# What a nanobody needs at the surface of a GIY-YIG domain protein

The target is a GIY-YIG domain-containing protein from an Acidobacteriota bacterium, possibly just one domain of it. The site combines a helical face with a neighbouring stretch of loop and strand.

Target sequence: MLNSTSETNETRLWTVYLIECQDGTYYCGVCLLERLELRIAEHNSGKGARYTSARYPVKLITSTKGLNKQQAYRLEYRVKKMRRDKKIACLKNYRT

Starting nanobody (VHH): EVQLVESGGGLVQAGGSLRLSCVASGITSLSSLMAWYRQPPGNERDWVATIVKDILLYADSVKGRFTVSRDNAKNTLYLQMNSLEPEDTATYYCWDNSAFIWGQGTLVTVSS

This is the structural model for those sequences.
Amino acid sequence: MLNSTSETNETRLWTVYLIECQDGTYYCGVCLLERLELRIAEHNSGKGARYTSARYPVKLITSTKGLNKQQAYRLEYRVKKMRRDKKIACLKNYRT
Amino acid sequence: EVQLVESGGGLVQAGGSLRLSCVASGITSLSSLMAWYRQPPGNERDWVATIVKDILLYADSVKGRFTVSRDNAKNTLYLQMNSLEPEDTATYYCWDNSAFIWGQGTLVTVSS
């Protein structure tokens, strides 16, 4: 049971999410799957990120299913550099 | 369809207490993530407190003095405000994350 359960469950605990800020701009972040709702609360309290601290409330647009940490941070980096109109499709279409 | 109505605001002397209520209608249960914000006169809306599932979060300026709680049977969110200070003067707003809506607000004025 070591190889399958360990790789699948423990390593795929992360999500990449896209939020729409109060000013209509997007912010892309990464967090543990189980903490996504709390992370939204942090953004809405001004304690999430510098970009969102003056732009709350924020609305969750989409998030990925579980990814391992490396996949999640690489995806976040890529999405941050994309044009606005590509971000949603990228996250929705990401293979897991 | 979802509406939030705050109540319980008013004029109170410094050191006093108030309990704000936010009654949610148009839903069968409160969202897991709800919050209180406030807007001091002439200033931007600031975060005060959040309840998310079993987690309670407070702004540093109110920690130890304010308590957020909820009564799911009444679809009501509460903010108990103790040891009020003039700096707490603001219009207080209830926020529902799932519905992405504000209430109309209730004015709290704390006099010295």

All structures and binding outcomes here are computed, and none has been checked by experiment.

At the start, the binder's S32, L33 and V52 meet the target helix around E37, L38, I40 and A41. Its CDR3 residues W95 and F100 lie against target P57, with F100 reaching target V58 and K59. Framework residues Y37, R45, W47 and W102 also take part. Below, residues belong to the binder unless marked as the target's, and each mutant is built on the incumbent, the best design so far.

## Mutant 1

When S32N, L33F and N97L are introduced into the starting design, predicted binding declines sharply. In CDR1, S32 originally hydrogen-bonds to target E37 and L33 rests on the helix, while N97 in CDR3 only grazes the site. The mutant cannot be placed reliably, so contacts cannot explain the loss.

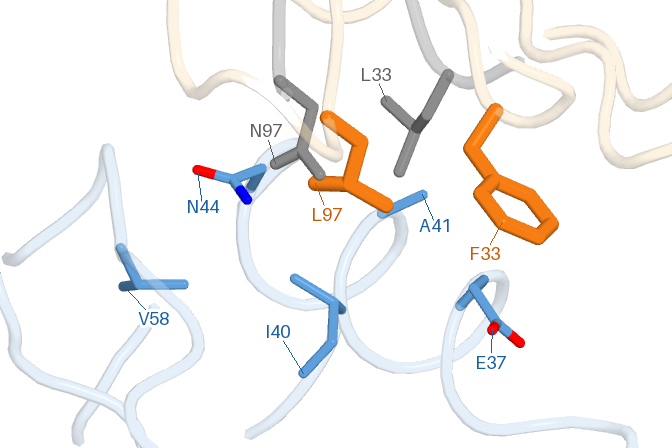
L33F and N97L near target E37, I40, A41, N44 and V58, with old side chains gray, new ones orange and target residues blue. The close-ups each come from a single predicted structure, whose polar contacts are dashed; a bond that most other predictions lack is treated as absent in the text.

## Mutant 2

The S32Y, L33F, T50L, K53L mutant's predicted affinity is lower than the incumbent's. Y32 loses the hydrogen bond to target E37, F33 shifts off that glutamate toward target N44, and L53 gives up lysine's faint contact with it. L50 gains packing on target A41 and N97 bonds to target N44, but this apparently cannot repay leaving the glutamate and losing F100's contact with target P57.

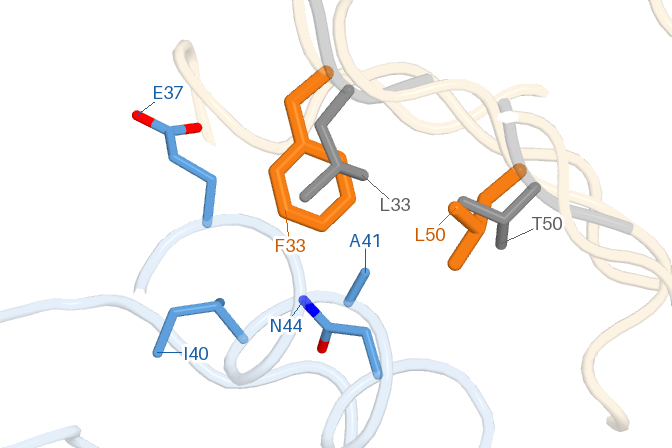
L33F and T50L beside target E37, I40, A41 and N44.

## Mutant 3

The thing to know about I55V with L57F is that the pair weakens the modelled interaction. Both CDR2 positions start at the fringe of target L38. V55 stays there, while the larger F57 packs against it. That added hydrophobic contact leaves the decline unexplained.

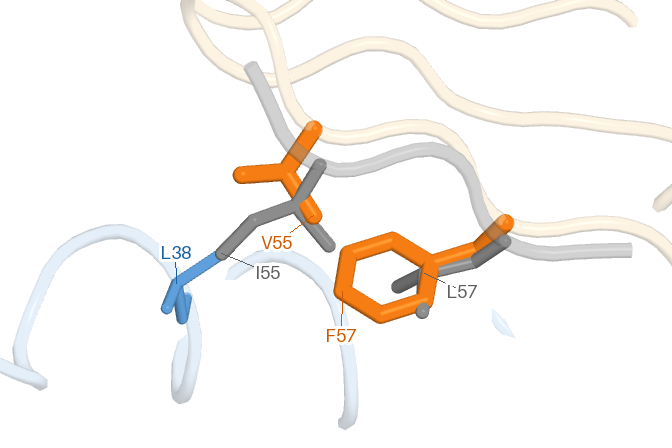
L57F and I55V beside target L38.

## Mutant 4

When L33N and I55D enter the incumbent, computed binding declines. N33 still meets target E37 but loses leucine's packing on target I40 and A41. D55 puts a charge at the edge of the target's nonpolar L38. Either the lost packing or the poorly matched carboxylate could be responsible.

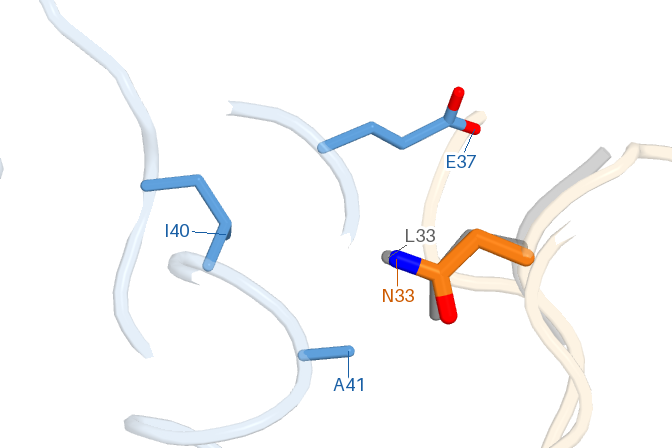
L33N with target E37, I40 and A41.

## Mutant 5

With Y58F and W95T, expected affinity is far below the incumbent's. Y58 in CDR2 only brushes target K47, whereas W95 lays its ring against target P57. Losing that aromatic bulk is a plausible cause, but the mutant has no dependable pose and neither substitution is tested alone.

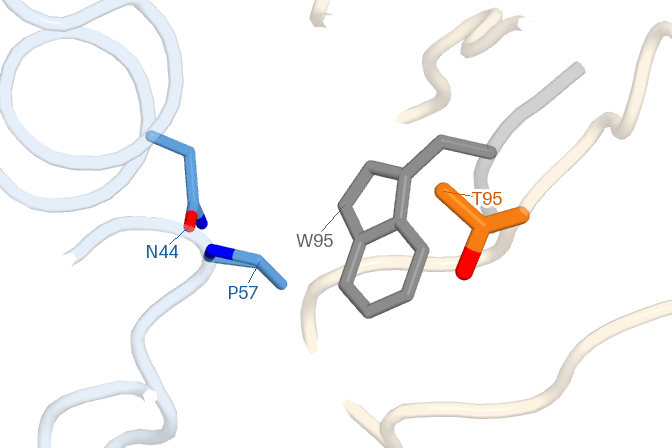
W95T near target N44 and P57.

## Mutant 6

S32M with T50L leaves the predicted interaction about where it is, so the incumbent stays. M32 cannot keep serine's hydrogen bond to target E37, and L33 slips off that residue too. In exchange, L50 packs against target A41 and N44, V52 and K53 gain helix contacts, and N97 bonds to the backbone of target V58. The gains and losses seem to cancel.

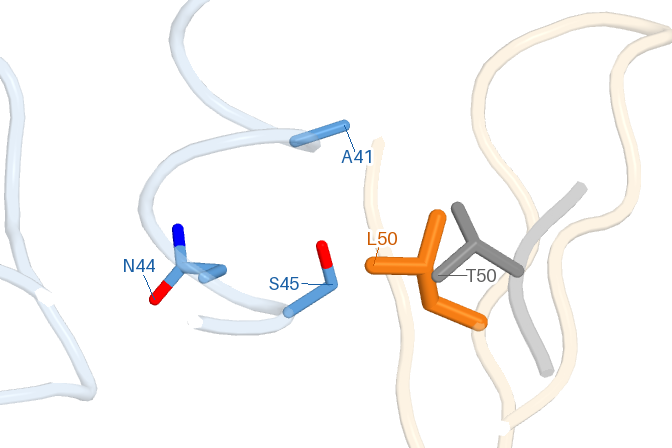
T50L beside target A41, N44 and S45.

## Mutant 7

When S32H, I55L and F100Y are introduced, modelled binding holds steady, and they are not carried forward. H32 preserves the hydrogen bond to target E37, and L55 settles against target L38. Y100 keeps the aromatic packing while adding hydrogen bonds to target Q22 and the backbone of target P57. L33 loses its packing on target E37, which may offset these additions.

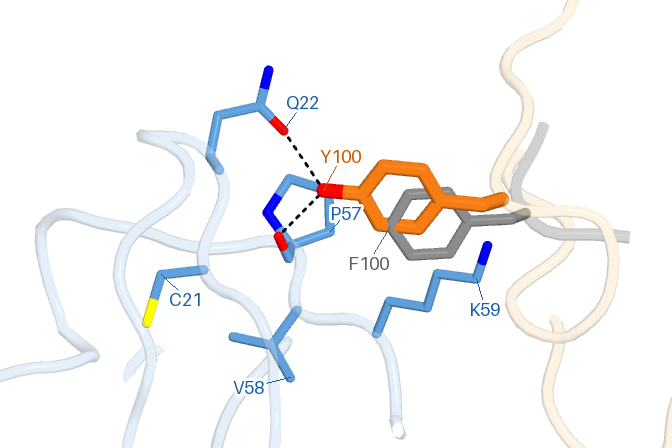
F100Y with target C21, Q22, P57, V58 and K59.

## Mutant 8

The T50E, V52A mutant's computed affinity is much lower than the incumbent's. In CDR2, V52 normally sits against target E37 and L38, and T50 skims target A41. No trustworthy pose emerges, so it is only a guess that trimming the valine, or adding an acid near the target's glutamate, does the damage.

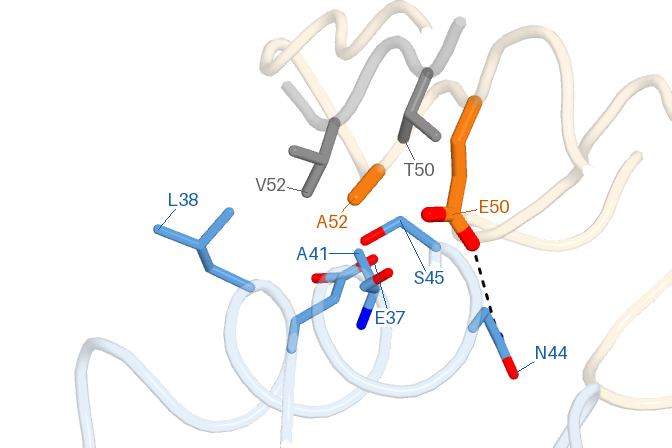
V52A and T50E near target E37, L38, A41, N44 and S45.

## Mutant 9

The thing to know about L33T, N97Q and S98R is that together they strengthen the predicted interaction, making this the new incumbent. T33 trades leucine's broader packing for hydrogen bonds to target E37 through both backbone and side chain, while still resting against it. Q97, a methylene longer than asparagine, now packs against target I40 and bonds to the backbone of target A41. R98 finds no lasting partner, so T33 and Q97 are the likelier contributors.

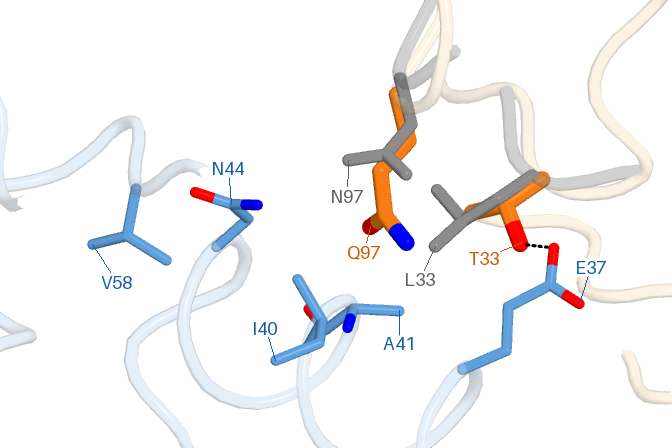
L33T and N97Q with target E37, I40, A41, N44 and V58.

## Mutant 10

When T28S, S32T, T50S and K53R are added, predicted binding improves, and all four carry forward. R53 forms a salt bridge with target E37, which lysine only grazes. T32 retains the hydroxyl and its bond to that glutamate, and Q97 gains a bond to the same residue's backbone. S28 and S50 make no persistent contact. A fuller polar network around target E37 is the probable explanation, though no substitution is isolated.

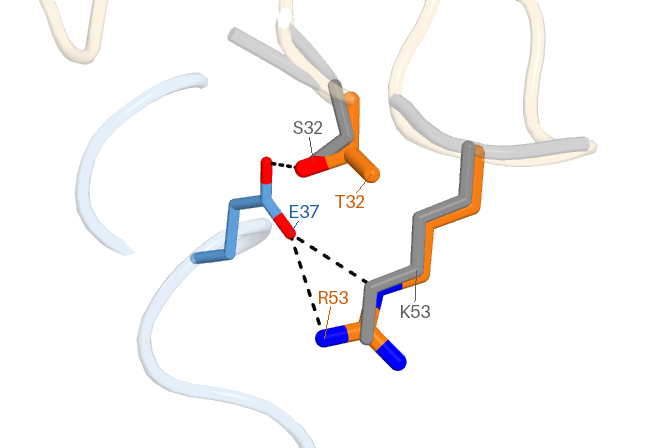
S32T and K53R around target E37.

## Mutant 11

The T33F, Y58W mutant's expected affinity is lower than the new incumbent's. F33 covers target E37, I40 and A41 but gives up threonine's hydrogen bonds, and T32 and Q97 also lose theirs to target E37. W58 drops the backbone bond that Y58 makes to target K47 in this incumbent. New contacts, including a salt bridge from D60 to target K47, apparently cannot replace that network.

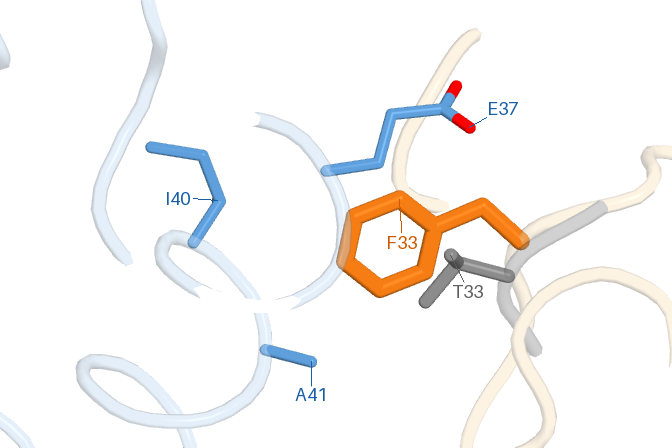
T33F beside target E37, I40 and A41.

## Mutant 12

Together, L57G, Y58T and F100A greatly weaken the modelled interaction. The F100 ring spans target P57, V58 and K59, whereas alanine reaches only the last. In CDR2, G57 loses touch with the target, T58 lacks the backbone bond to target K47, and I55 comes off target L38. Both ends of the interface loosen, so the cost is probably shared.

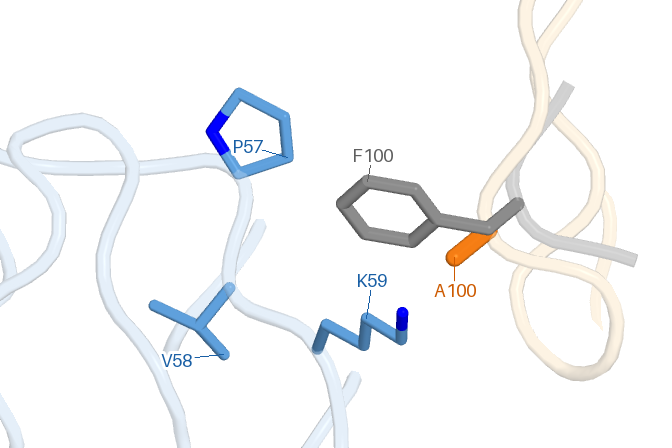
F100A with target P57, V58 and K59.

## Mutant 13

When W95F and A99L go into CDR3, computed binding improves, and this mutant becomes the incumbent. F95 only skims target N44 and P57, where tryptophan packs, and position 99 has no stable contact before or after. Q97 gains packing on target A41. Perhaps the loop settles differently around a smaller aromatic ring, but the contacts explain little of the gain.

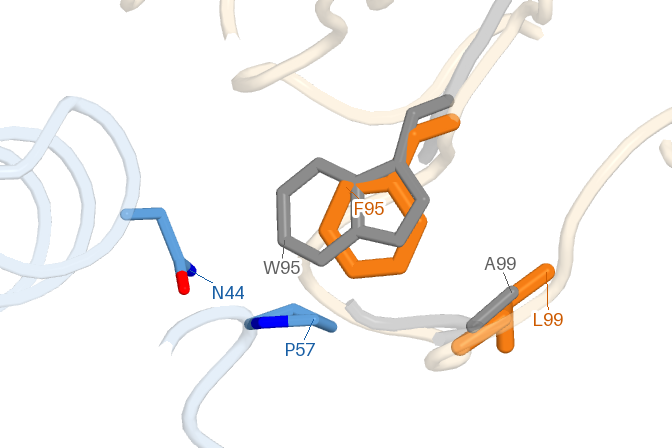
W95F and A99L, shown with target N44 and P57.

## Mutant 14

With R53S, L57F and F100G, predicted affinity falls far below the incumbent's. Serine cannot make arginine's salt bridge to target E37, and glycine has no side chain to lay across target P57, V58 and K59. F57 gains packing on target L38 and A41, and Q97 bonds to target N44, but these look like poor compensation.

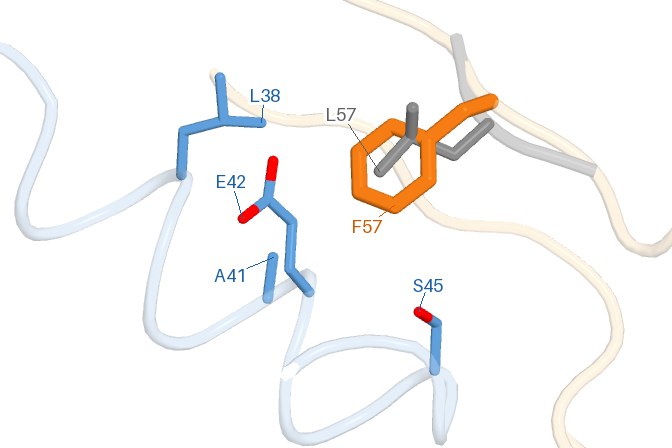
L57F near target L38, A41, E42 and S45.

## Mutant 15

The thing to know about T33H, I55M, L57Y and Q97L is that they severely weaken the computed interaction. H33 hardly reaches target E37, and T32 loses its bond there. L97 rests on target N44 but has no side-chain amide to bond with the helix backbone. Y57 takes up target L38 as M55 and V52 leave it. Dismantling the polar contacts probably accounts for much of the loss.

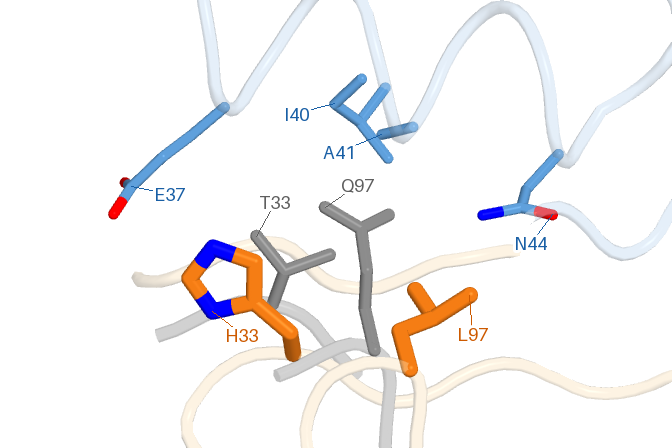
Q97L and T33H with target E37, I40, A41 and N44.

## Mutant 16

When I55R, Q97R and F100L are introduced, expected binding declines steeply. The incumbent has I55 on target L38, Q97 fitted to the helix and F100 across the loop and strand. Long, charged arginines may suit those helix contacts badly, and leucine lacks a flat ring, but without a reliable pose this remains conjecture.

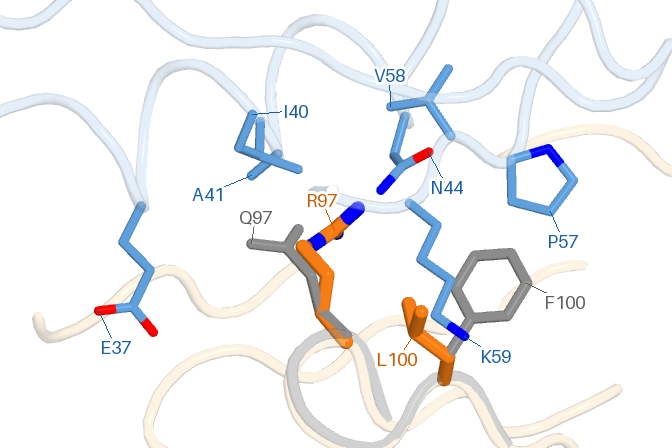
Q97R and F100L, with the mutant laid onto the earlier design's pose, near target E37, I40, A41, N44, P57, V58 and K59.

## Mutant 17

The R53L, L57S, F100W mutant's modelled affinity is much lower than the incumbent's. W100 still covers target P57, V58 and K59, but L53 loses the salt bridge to target E37, and S57 no longer brushes target L38. W47 and Q97 pick up contacts with target K47 and N44, respectively. The missing salt bridge is the clearest suspect, although tryptophan's bulk could also cost something.

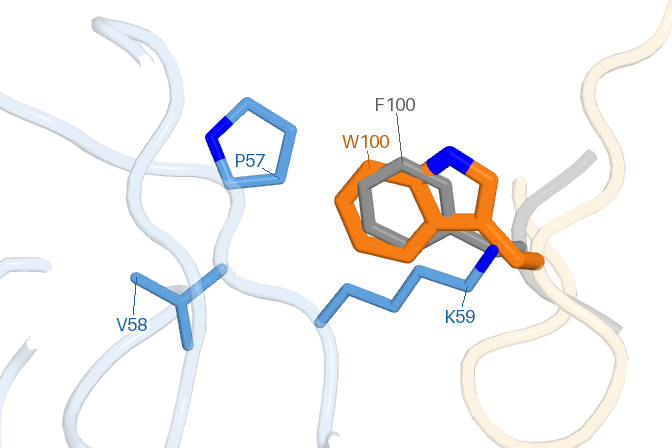
F100W against target P57, V58 and K59.

## Mutant 18

Pairing T32R with F100G greatly weakens the predicted interaction. R32 replaces the hydrogen bond to target E37 with a salt bridge, and Q97 gains a bond to target N44, yet G100 abandons target P57, V58 and K59. This suggests that extra charge pairing at the helix cannot stand in for the aromatic contact.

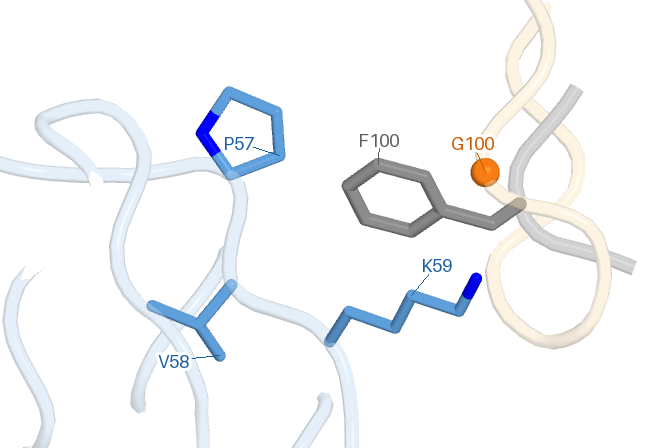
F100G beside target P57, V58 and K59.

## Mutant 19

When V52F, R53Y and Y58E enter CDR2, computed binding declines sharply. The binder adopts a different pose: F52 leaves target E37 and L38 for the target's E20 to Q22 and P57 to K59 stretches. Y53 swaps the salt bridge for a hydrogen bond to target E20 and packing on target K59, and E58 has no steady partner. The larger rings may not fit the original arrangement.

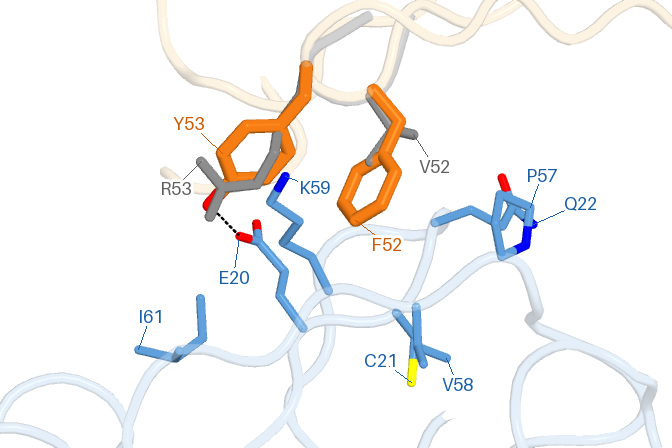
V52F and R53Y, with the old binder laid onto the new pose, near target E20, C21, Q22, P57, V58, K59 and I61.

## The best design and what the target wants

Mutant 13 is the best overall, with far stronger predicted binding than the start and a confidently modelled interface. It carries T28S, S32T, L33T, T50S, K53R, W95F, N97Q, S98R and A99L.

Final sequence: EVQLVESGGGLVQAGGSLRLSCVASGISSLSTTMAWYRQPPGNERDWVASIVRDILLYADSVKGRFTVSRDNAKNTLYLQMNSLEPEDTATYYCFDQRLFIWGQGTLVTVSS

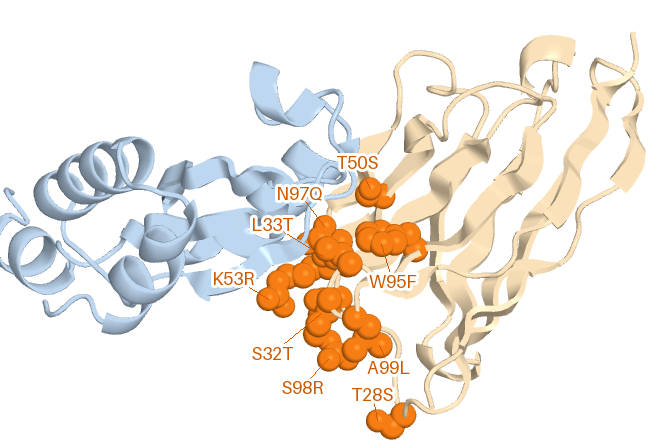
The whole final complex, with the target pale blue, the binder pale orange and side chains that differ from the start as orange spheres.

The predictions favor a polar grip on target E37: small hydroxyl side chains at binder positions 32 and 33, and arginine at 53. Glutamine at 97 complements it by bonding to the helix backbone and packing on target I40 and A41. Modest aliphatic residues, V52 and I55, cover target L38.

Across target P57, V58 and K59, they favor an aromatic ring at binder position 100, with phenylalanine retained and tyrosine apparently tolerated. Phenylalanine at 95 does well alongside L99, and framework residues Y37, W47 and W102 complete the surface over target N44, S45, Y56 and P57.

They disfavor mutants that shrink F100, remove R53, put rings at 33, change the size of V52 or replace Q97 with leucine or arginine. Extra aromatic packing from binder position 57 never accompanies a gain. Because every mutant combines substitutions, these preferences are inferences from recurring patterns, and the most consistent is to keep both the polar grip and the aromatic patch.